Scientist: The target is a geranyltranstransferase family protein from Peptoniphilus: MNRFDTRLKEYYNSIQLAAEELRESMVYSLFTGGKRIRPRIFYTVLEDLHYKGEADFYFAAAMESIHTYSLIHDDLPAMDDDDMRRGQPTNHKKFNEALAILAGDGLLSQAGELAAQGAMLEPKGGILAMTYLFKAAGTTGMVDGQTLDIREGASSGDEVIYSKKTGALLGGCFAMAGALSGKDSSFCDKLYRVGETLGISYQFQDDYLDLVEDGKDGEQAFFTDKAERYTSECLGLLKELGEFPETEALILKILKRDR

The starting minibinder is: SDYDWEEDGGLNGAVAEHVETLLNQALENGTPAEQEAAAAVLAFIQSIPLKDFTDDHIDTVLAMLKDKGLKKIKAGAKDDARDI

Predicted structure:
């Protein structure tokens, strides 16, 4: 278990609460696989910006808590109605629907507490980082994108859905790192666009892989062309912002996929 | 920093670690054939330090899961690898 995962587990296990099943449900979904893409991006951007403060864990944990709540809620019968994720039962199948709703609520609320703790440790950039976090996660970001996605008529190839449903949290990871490192909002908005275009490119590549697996050849060029365009914008914007060698390497690793 | 990702093998190490979890469940709860298959794949994964896991190693693991009939574990591994 890496150091972030160890500290994340210690944090949630230390919470004083009466209903232990709430802790059990939150921790189950926090630790049931996943690559920690959002924490990895956030820490890698901070590394390239030479961040030396102590707020990094709190914002990384806040973002990962938000990401996890979104998965719990998205899997619910009223949403995507999924019984399995990453080869494991979804939260509501492991526990029940009521506890899954409450665990998602708990993770979202805890993310607010985590972000506030981080902001107290980094007062110059912490409030701006909180702003990017909840803008990315909230009404104009991920939640807006998920609302569009559940409407009848939503389909693969929808750049607005990709931008909000996936791109917003990734954009938030980049922008929070800029904010904590003392960058102004103009710089952080460009960092947000780097992460947003990363997410859009990733989703076009994901749809391409689905077409290949399903043997559907007729639209493959559209998806690869879009993915390449957004990858080029992502890397181009990052280069405009300065020297980000570790971040560039991570972006390429995320986007170089054949499975 | 307390957040050195290189020791966990990065993205590939995270996928490999999750596949180990699924294989250990099959070792505990599977049929004798599933247990034998899971043990073989687990032995391959454990022969490679997580920090040294490459894309080729992940491809080998997926091929072994397919060849040995561990379809649910392969599906879970692919789902984890594709998650963002």
């Amino acid at each position: 278990m890496n150091r972030f995962d160890t500290r994340l587990k210690e944090y949630y296990n230390s919470i004083q609460l009466a209903a232990e099943e709430l802790r059990e449900s939150m921790v189950y979904s926090l630790f049931t696989g996943g690559k920690r893409i959002r924490p990895r991006i956030f820490y890698t951007v901070l590394e390239d910006l030479h961040y030396k403060g102590e707020a990094d864990f709190y914002f990384a944990a806040a973002m990962e808590s938000i990401h996890t709540y979104s998965l719990i809620h998205d899997d619910l019968p009223a949403m995507d109605d999924d019984d399995m994720r990453r080869g494991q039962p979804t939260n509501h199948k492991k526990f029940n629907e009521a506890l899954a709703i409450l665990a998602g609520d708990g993770l979202l609320s805890q993310a607010g507490e985590l972000a506030a703790q981080g902001a107290m440790l980094e007062p110059k950039g912490g409030i701006l980082a909180m702003t990017y976090l909840f803008k990315a996660a909230g009404t104009t970001g991920m939640v807006d994108g998920q609302t569009l996605d559940i409407r009848e008529g939503a389909s693969s190839g929808d750049e607005v859905i990709y931008s909000k449903k996936t791109g917003a949290l990734l954009g938030g990871c980049f922008a929070m790192a800029g904010a904590l490192s003392g960058k102004d909002s103009s710089f952080c908005d460009k960092l947000y666009r780097v992460g947003e275009t990363l997410g859009i490119s990733y989703q076009f590549q994901d749809d391409y892989l689905d077409l290949v697996e399903d043997g559907k050849d007729g639209e493959q060029a559209f998806f690869t062309d879009k993915a390449e365009r957004y990858t080029s914008e992502c890397l181009g914007l990052l280069k405009e912002l300065g020297e980000f060698p570790e971040t560039e390497a991570l972006i390429l690793k995320i986007l170089k996929r054949d499975r | 920093s307390d957040y050195d990702w290189e020791e966990d093998g990065g993205l590939n190490g995270a996928v490999a670690e999750h596949v180990e979890t699924l294989l250990n469940q099959a070792l505990e709860n599977g049929t004798p054939a599933e247990q034998e298959a899971a043990a073989a794949v687990l032995a391959f994964i454990q022969s490679i330090p997580l920090k040294d896991f490459t894309d080729d190693h992940i491809d080998t693991v997926l091929a072994m899961l397919k060849d040995k009939g561990l379809k649910k574990i392969k599906a879970g591994a692919k789902d984890d690898a594709r998650d963002i």

All structures and effects on binding here are computational predictions, not measurements.

Does the binder's R82D mutant retain less affinity than the starting design, our first baseline?

Colleague: No, it is predicted to retain about the same. Binder R82, in helix 4, forms salt bridges with target D206, D210 and E213. Aspartate gives these up but pairs with target K256 and keeps the backbone hydrogen bond to target Y202. This patch seems to offer a partner for either charge. The baseline stays.

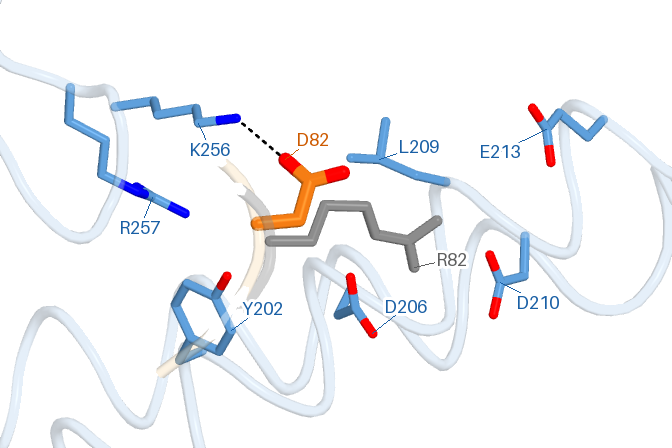
R82D near target D206, D210, E213 and K256, with the old side chain gray, the new one orange and target residues blue. Each close-up shows one of several predicted models, with close polar atoms joined by dashes; the text follows the consensus of the predictions, so the two can differ.

Scientist: Does I58R lose or gain affinity relative to the baseline?

Colleague: It loses a great deal of predicted affinity. Binder I58, in helix 3, rests against target R259, and the mutant has no reliable placement on the target. Putting arginine beside arginine may cause repulsion, or the binder's fold may need the isoleucine.

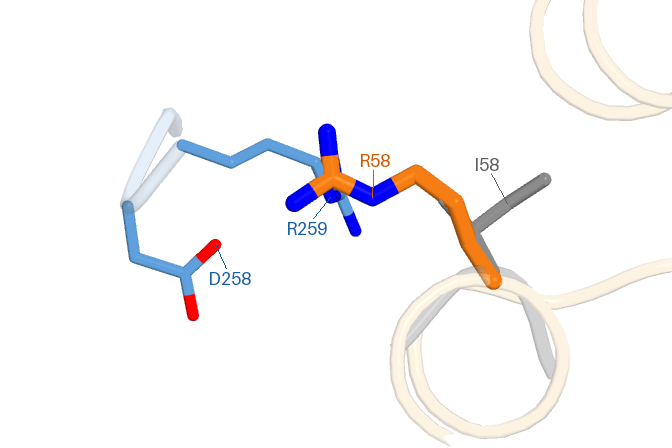
I58R overlaid on the baseline pose, beside target D258 and R259.

Scientist: Does A14R hurt binding?

Colleague: Yes, it badly hurts modelled binding. Binder A14, in helix 1, lies against target K35. With arginine there, the binding arrangement becomes uncertain. A long, positive side chain plausibly fits poorly so close to a lysine.

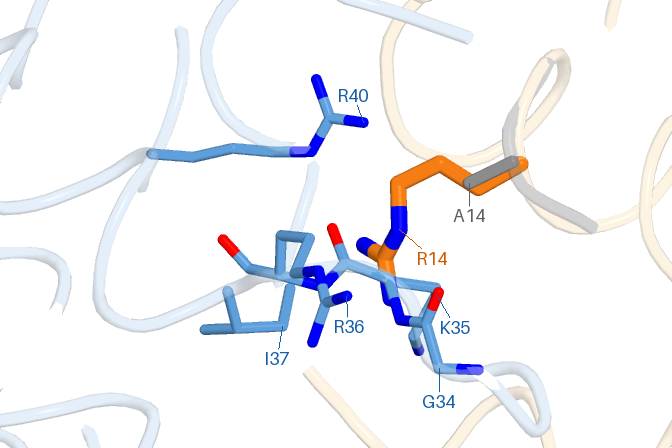
A14R overlaid on the baseline pose, near target K35, R36 and R40.

Scientist: Classify A81E as affinity-enhancing, affinity-reducing or neutral.

Colleague: Strongly affinity-reducing, by prediction. Binder A81, in helix 4, hydrogen-bonds through its backbone to target K35, while the mutant finds no dependable pose. Glutamate may be too large to allow that close approach.

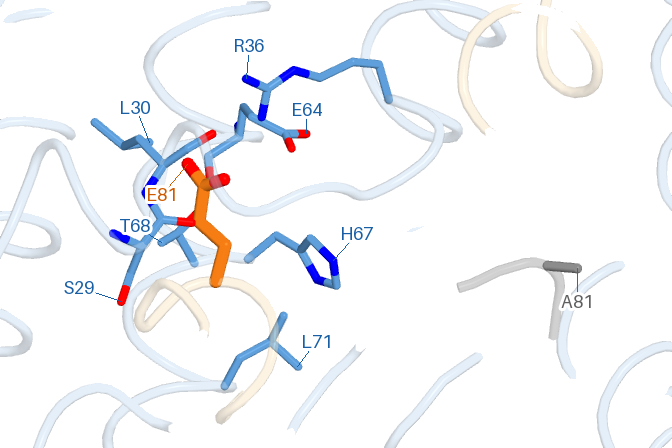
A81E overlaid on the baseline pose, with target R36, E64 and H67.

Scientist: Tell me whether D79N affects binding.

Colleague: It seems to: predicted binding weakens sharply. Binder D79, also in helix 4, touches target R86 and hydrogen-bonds to its backbone. Asparagine is nearly the same size, yet the complex becomes unclear, suggesting that negative charge matters beside this arginine.

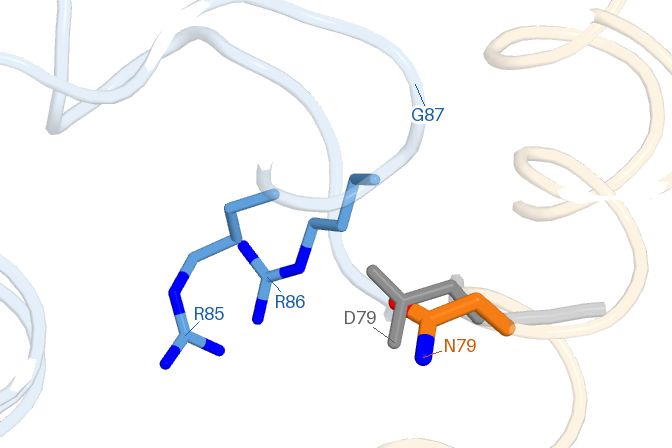
D79N beside target R85, R86 and G87.

Scientist: Does D59Q retain less affinity than the baseline, still the starting design?

Colleague: No, it is predicted to hold more. Binder D59, in helix 3, pairs with target R259 but sits near the like charge of target D258. Glutamine makes no lasting target contact, and relief of that repulsion may outweigh the lost salt bridge. Elsewhere, binder L11, E17 and D80 gain contacts with target R40, M1 and K35, respectively. Binder I58 also leaves target R259, so that contact alone hardly explains I58R. D59Q joins the baseline.

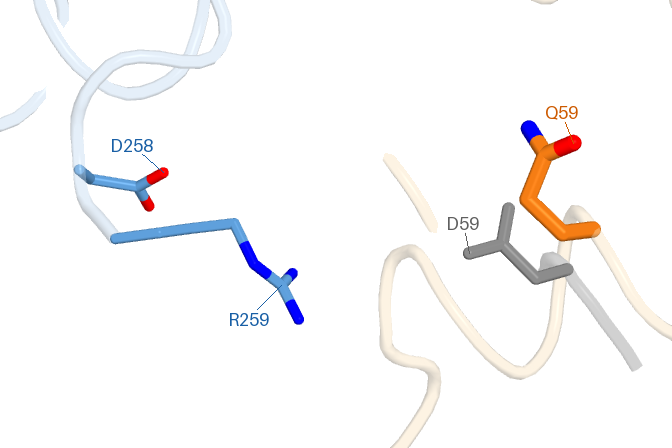
D59Q beside target D258 and R259.

Scientist: Does D8M gain or lose against this new baseline?

Colleague: It loses heavily in computed affinity. Binder D8, in the opening loop, leans on target N2, and in the starting design it also pairs with target R40. The mutant cannot be placed with confidence. Methionine may be too greasy for these polar, positive surroundings.

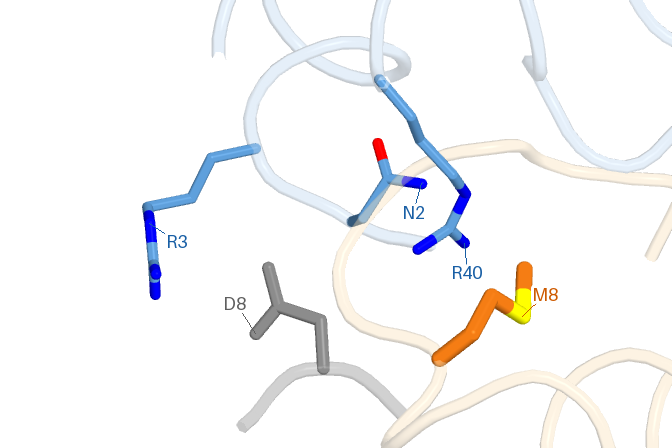
D8M overlaid on the baseline pose, near target N2, R3 and R40.

Scientist: Do Y3I and L22Y together hurt binding?

Colleague: Yes, severely, in the prediction. Binder Y3, in the opening loop, nestles against target R3, F4 and Y43, while binder L22, in helix 1, meets target G87 and Q88. No trustworthy pose remains. Lost aromatic packing or added bulk could be responsible, but neither change is tested alone.

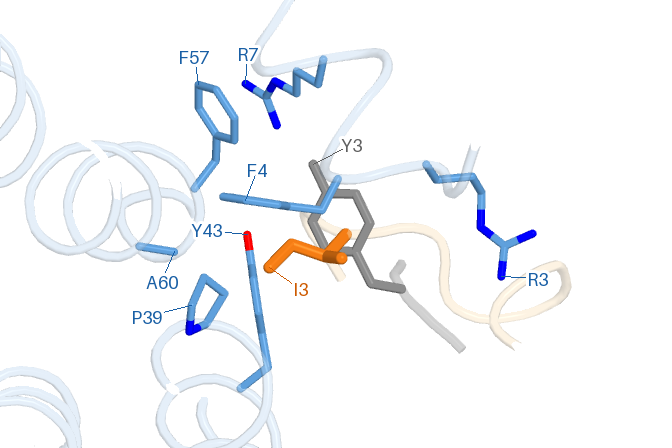
Y3I overlaid on the baseline pose, near target R3, F4 and Y43.

Scientist: How would you classify D4F: enhancing, reducing or neutral?

Colleague: Reducing, with a large drop in expected affinity. Binder D4, in the same loop, has no persistent target contact, yet phenylalanine there leaves the docking unresolved. The contacts don't explain this.

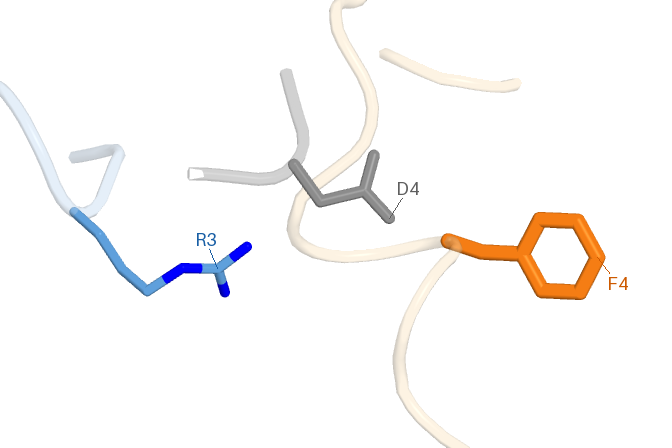
D4F overlaid on the baseline pose, beside target R3.

Scientist: Tell me whether G76T affects binding.

Colleague: It appears to: modelled binding weakens. Binder G76, in helix 4, only grazes target R86 and G87. Threonine presses against both and hydrogen-bonds to the G87 backbone. However, binder L22 comes away from target G87 and Q88, so the local gain may cost more in neighbouring packing. Glycine stays.

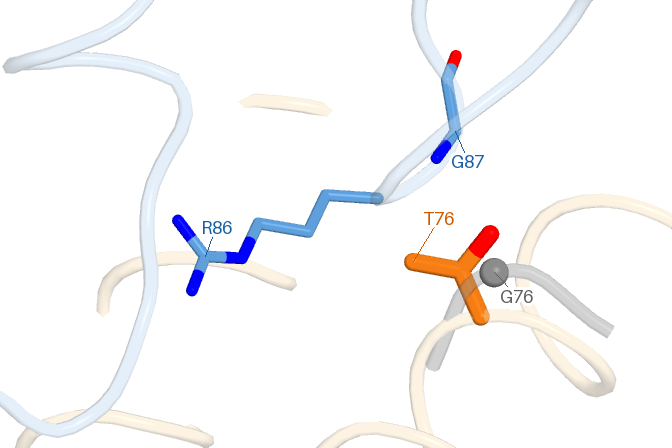
G76T beside target R86 and G87.

Scientist: Does R82Y retain less affinity than the baseline?

Colleague: Yes, it is predicted to retain far less. Here binder R82 touches target L209 as well as pairing with target D206, D210 and E213. Tyrosine cannot form those salt bridges, and the mutant has no well-defined binding mode.

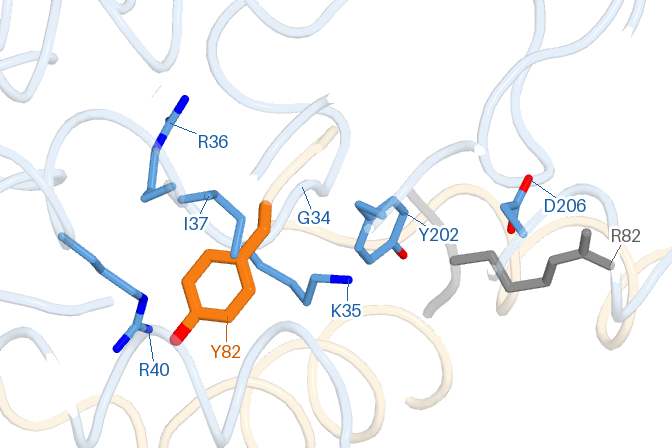
R82Y overlaid on the baseline pose, with target K35, Y202 and D206.

Scientist: And does R82L lose or gain?

Colleague: It loses greatly in predicted affinity, again with no reliable pose. Leucine cannot pair with the target's acidic patch either. Since aspartate is tolerated, though on the earlier baseline, I infer that this position prefers a charge of either sign to a hydrophobic or aromatic group.

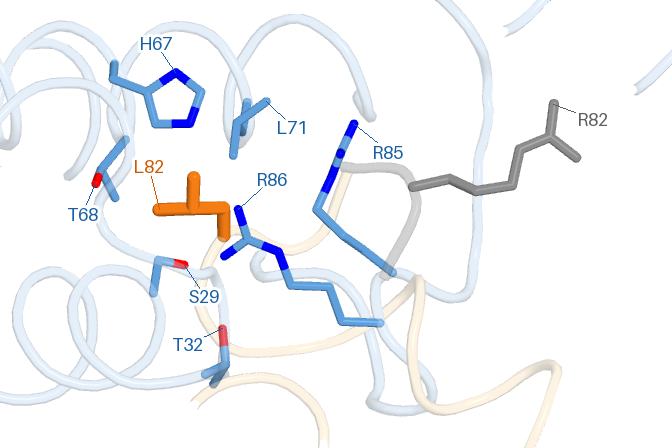
R82L overlaid on the baseline pose, with target H67, R85 and R86.

Scientist: Does D80A hurt binding?

Colleague: No, it is predicted to help. Binder D80, in helix 4, has a salt bridge with target R86 and hydrogen bonds to target G34 and K35. Alanine keeps only the packing against R86, so the contacts don't account for the gain. Perhaps it steadies the helix or avoids the cost of stripping water from a carboxylate. The baseline now carries D59Q and D80A.

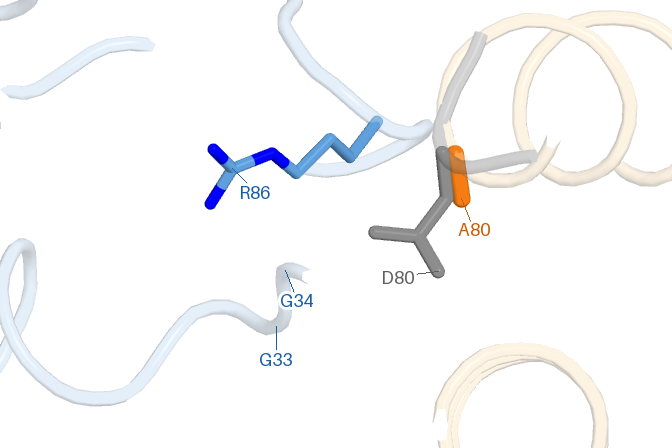
D80A beside target G33, G34 and R86.

Scientist: Classify the mutant combining D4W and D55E.

Colleague: Affinity-enhancing, as computed. Where binder D4 has no stable partner, tryptophan settles against target R3, F4, R7, Y43 and F57. It hydrogen-bonds to target D56 and, backbone to backbone, to target R3 and F4. Binder Y3 meanwhile gives up target F4 and Y43. In helix 3, binder E55 keeps the aspartate's salt bridge with target K256, adds packing there and no longer sits near the negative target D258.

Both changes enter the baseline, and neither can take sole credit. Given D4F, an aromatic ring alone seems insufficient at binder position 4; tryptophan's larger surface and hydrogen-bond donor may matter.

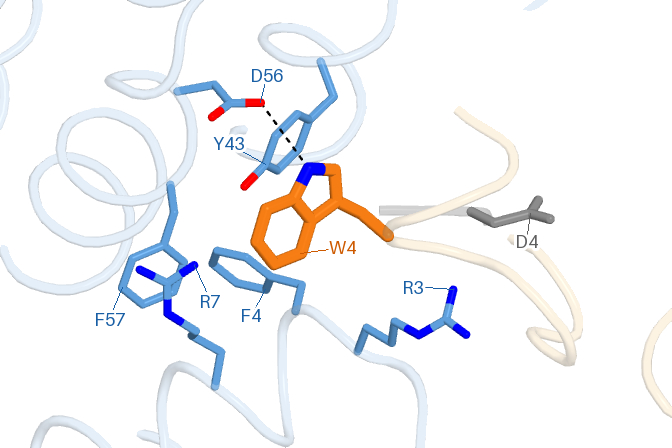
D4W among target R3, F4, R7, Y43, D56 and F57.

Scientist: Tell me whether L11W affects binding.

Colleague: It seems to: predicted binding becomes much weaker. Binder L11, in helix 1, sits against target K35, K253 and I254. Tryptophan keeps these and also reaches target I37, R40 and L250. But binder A14, E55 and I84 lose their packing against target K35, K256 and T166, respectively. The larger ring may wedge the surfaces apart. Leucine stays.

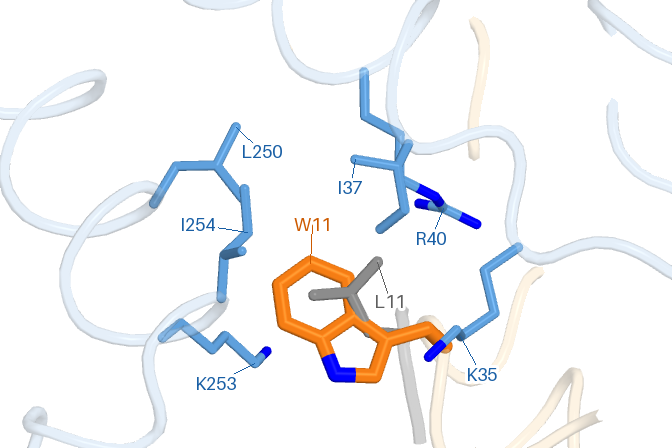
L11W among target K35, I37, R40, L250, K253 and I254.

Scientist: Which design is best overall?

Colleague: The one carrying D4W, D55E, D59Q and D80A. It is predicted to bind far better than the start, with a confidently modelled interface.

Its sequence is: SDYWWEEDGGLNGAVAEHVETLLNQALENGTPAEQEAAAAVLAFIQSIPLKDFTEDHIQTVLAMLKDKGLKKIKAGAKDAARDI

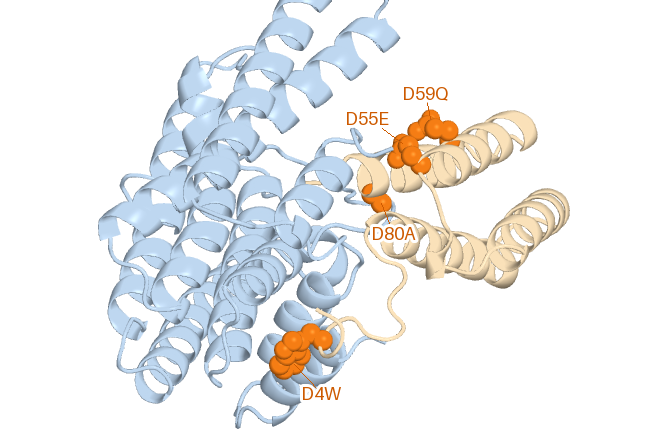
The whole final complex, with the target pale blue, the binder pale orange and side chains that differ from the start as orange spheres.

Scientist: What does this target want from a binder?

Colleague: The predictions favor an aromatic opening loop, with binder W4 and W5 against target F4 and Y43, and an acidic binder D8 near target N2 and R40. In helix 1, they favor a medium-sized hydrophobic L11 and a small A14 against target K35. Binder H18, L22 and Q25 line the target loop from R86 to Q88, and binder I84 meets target I37, L170 and Y202, though none of these is varied alone.

In helix 4, they favor the binder's tiny G76, negative D79, small A80 and A81, and a charged residue at 82. In helix 3, the preferred design has binder E55 paired with target K256 and a neutral binder Q59.

They argue against extra bulk at binder positions 11, 14, 76 and 81, arginine at 58, phenylalanine at 4, hydrophobic replacements at 8 or 82, and probably acids close to target D258. Added contacts appear to be of little use when they displace the packing around them.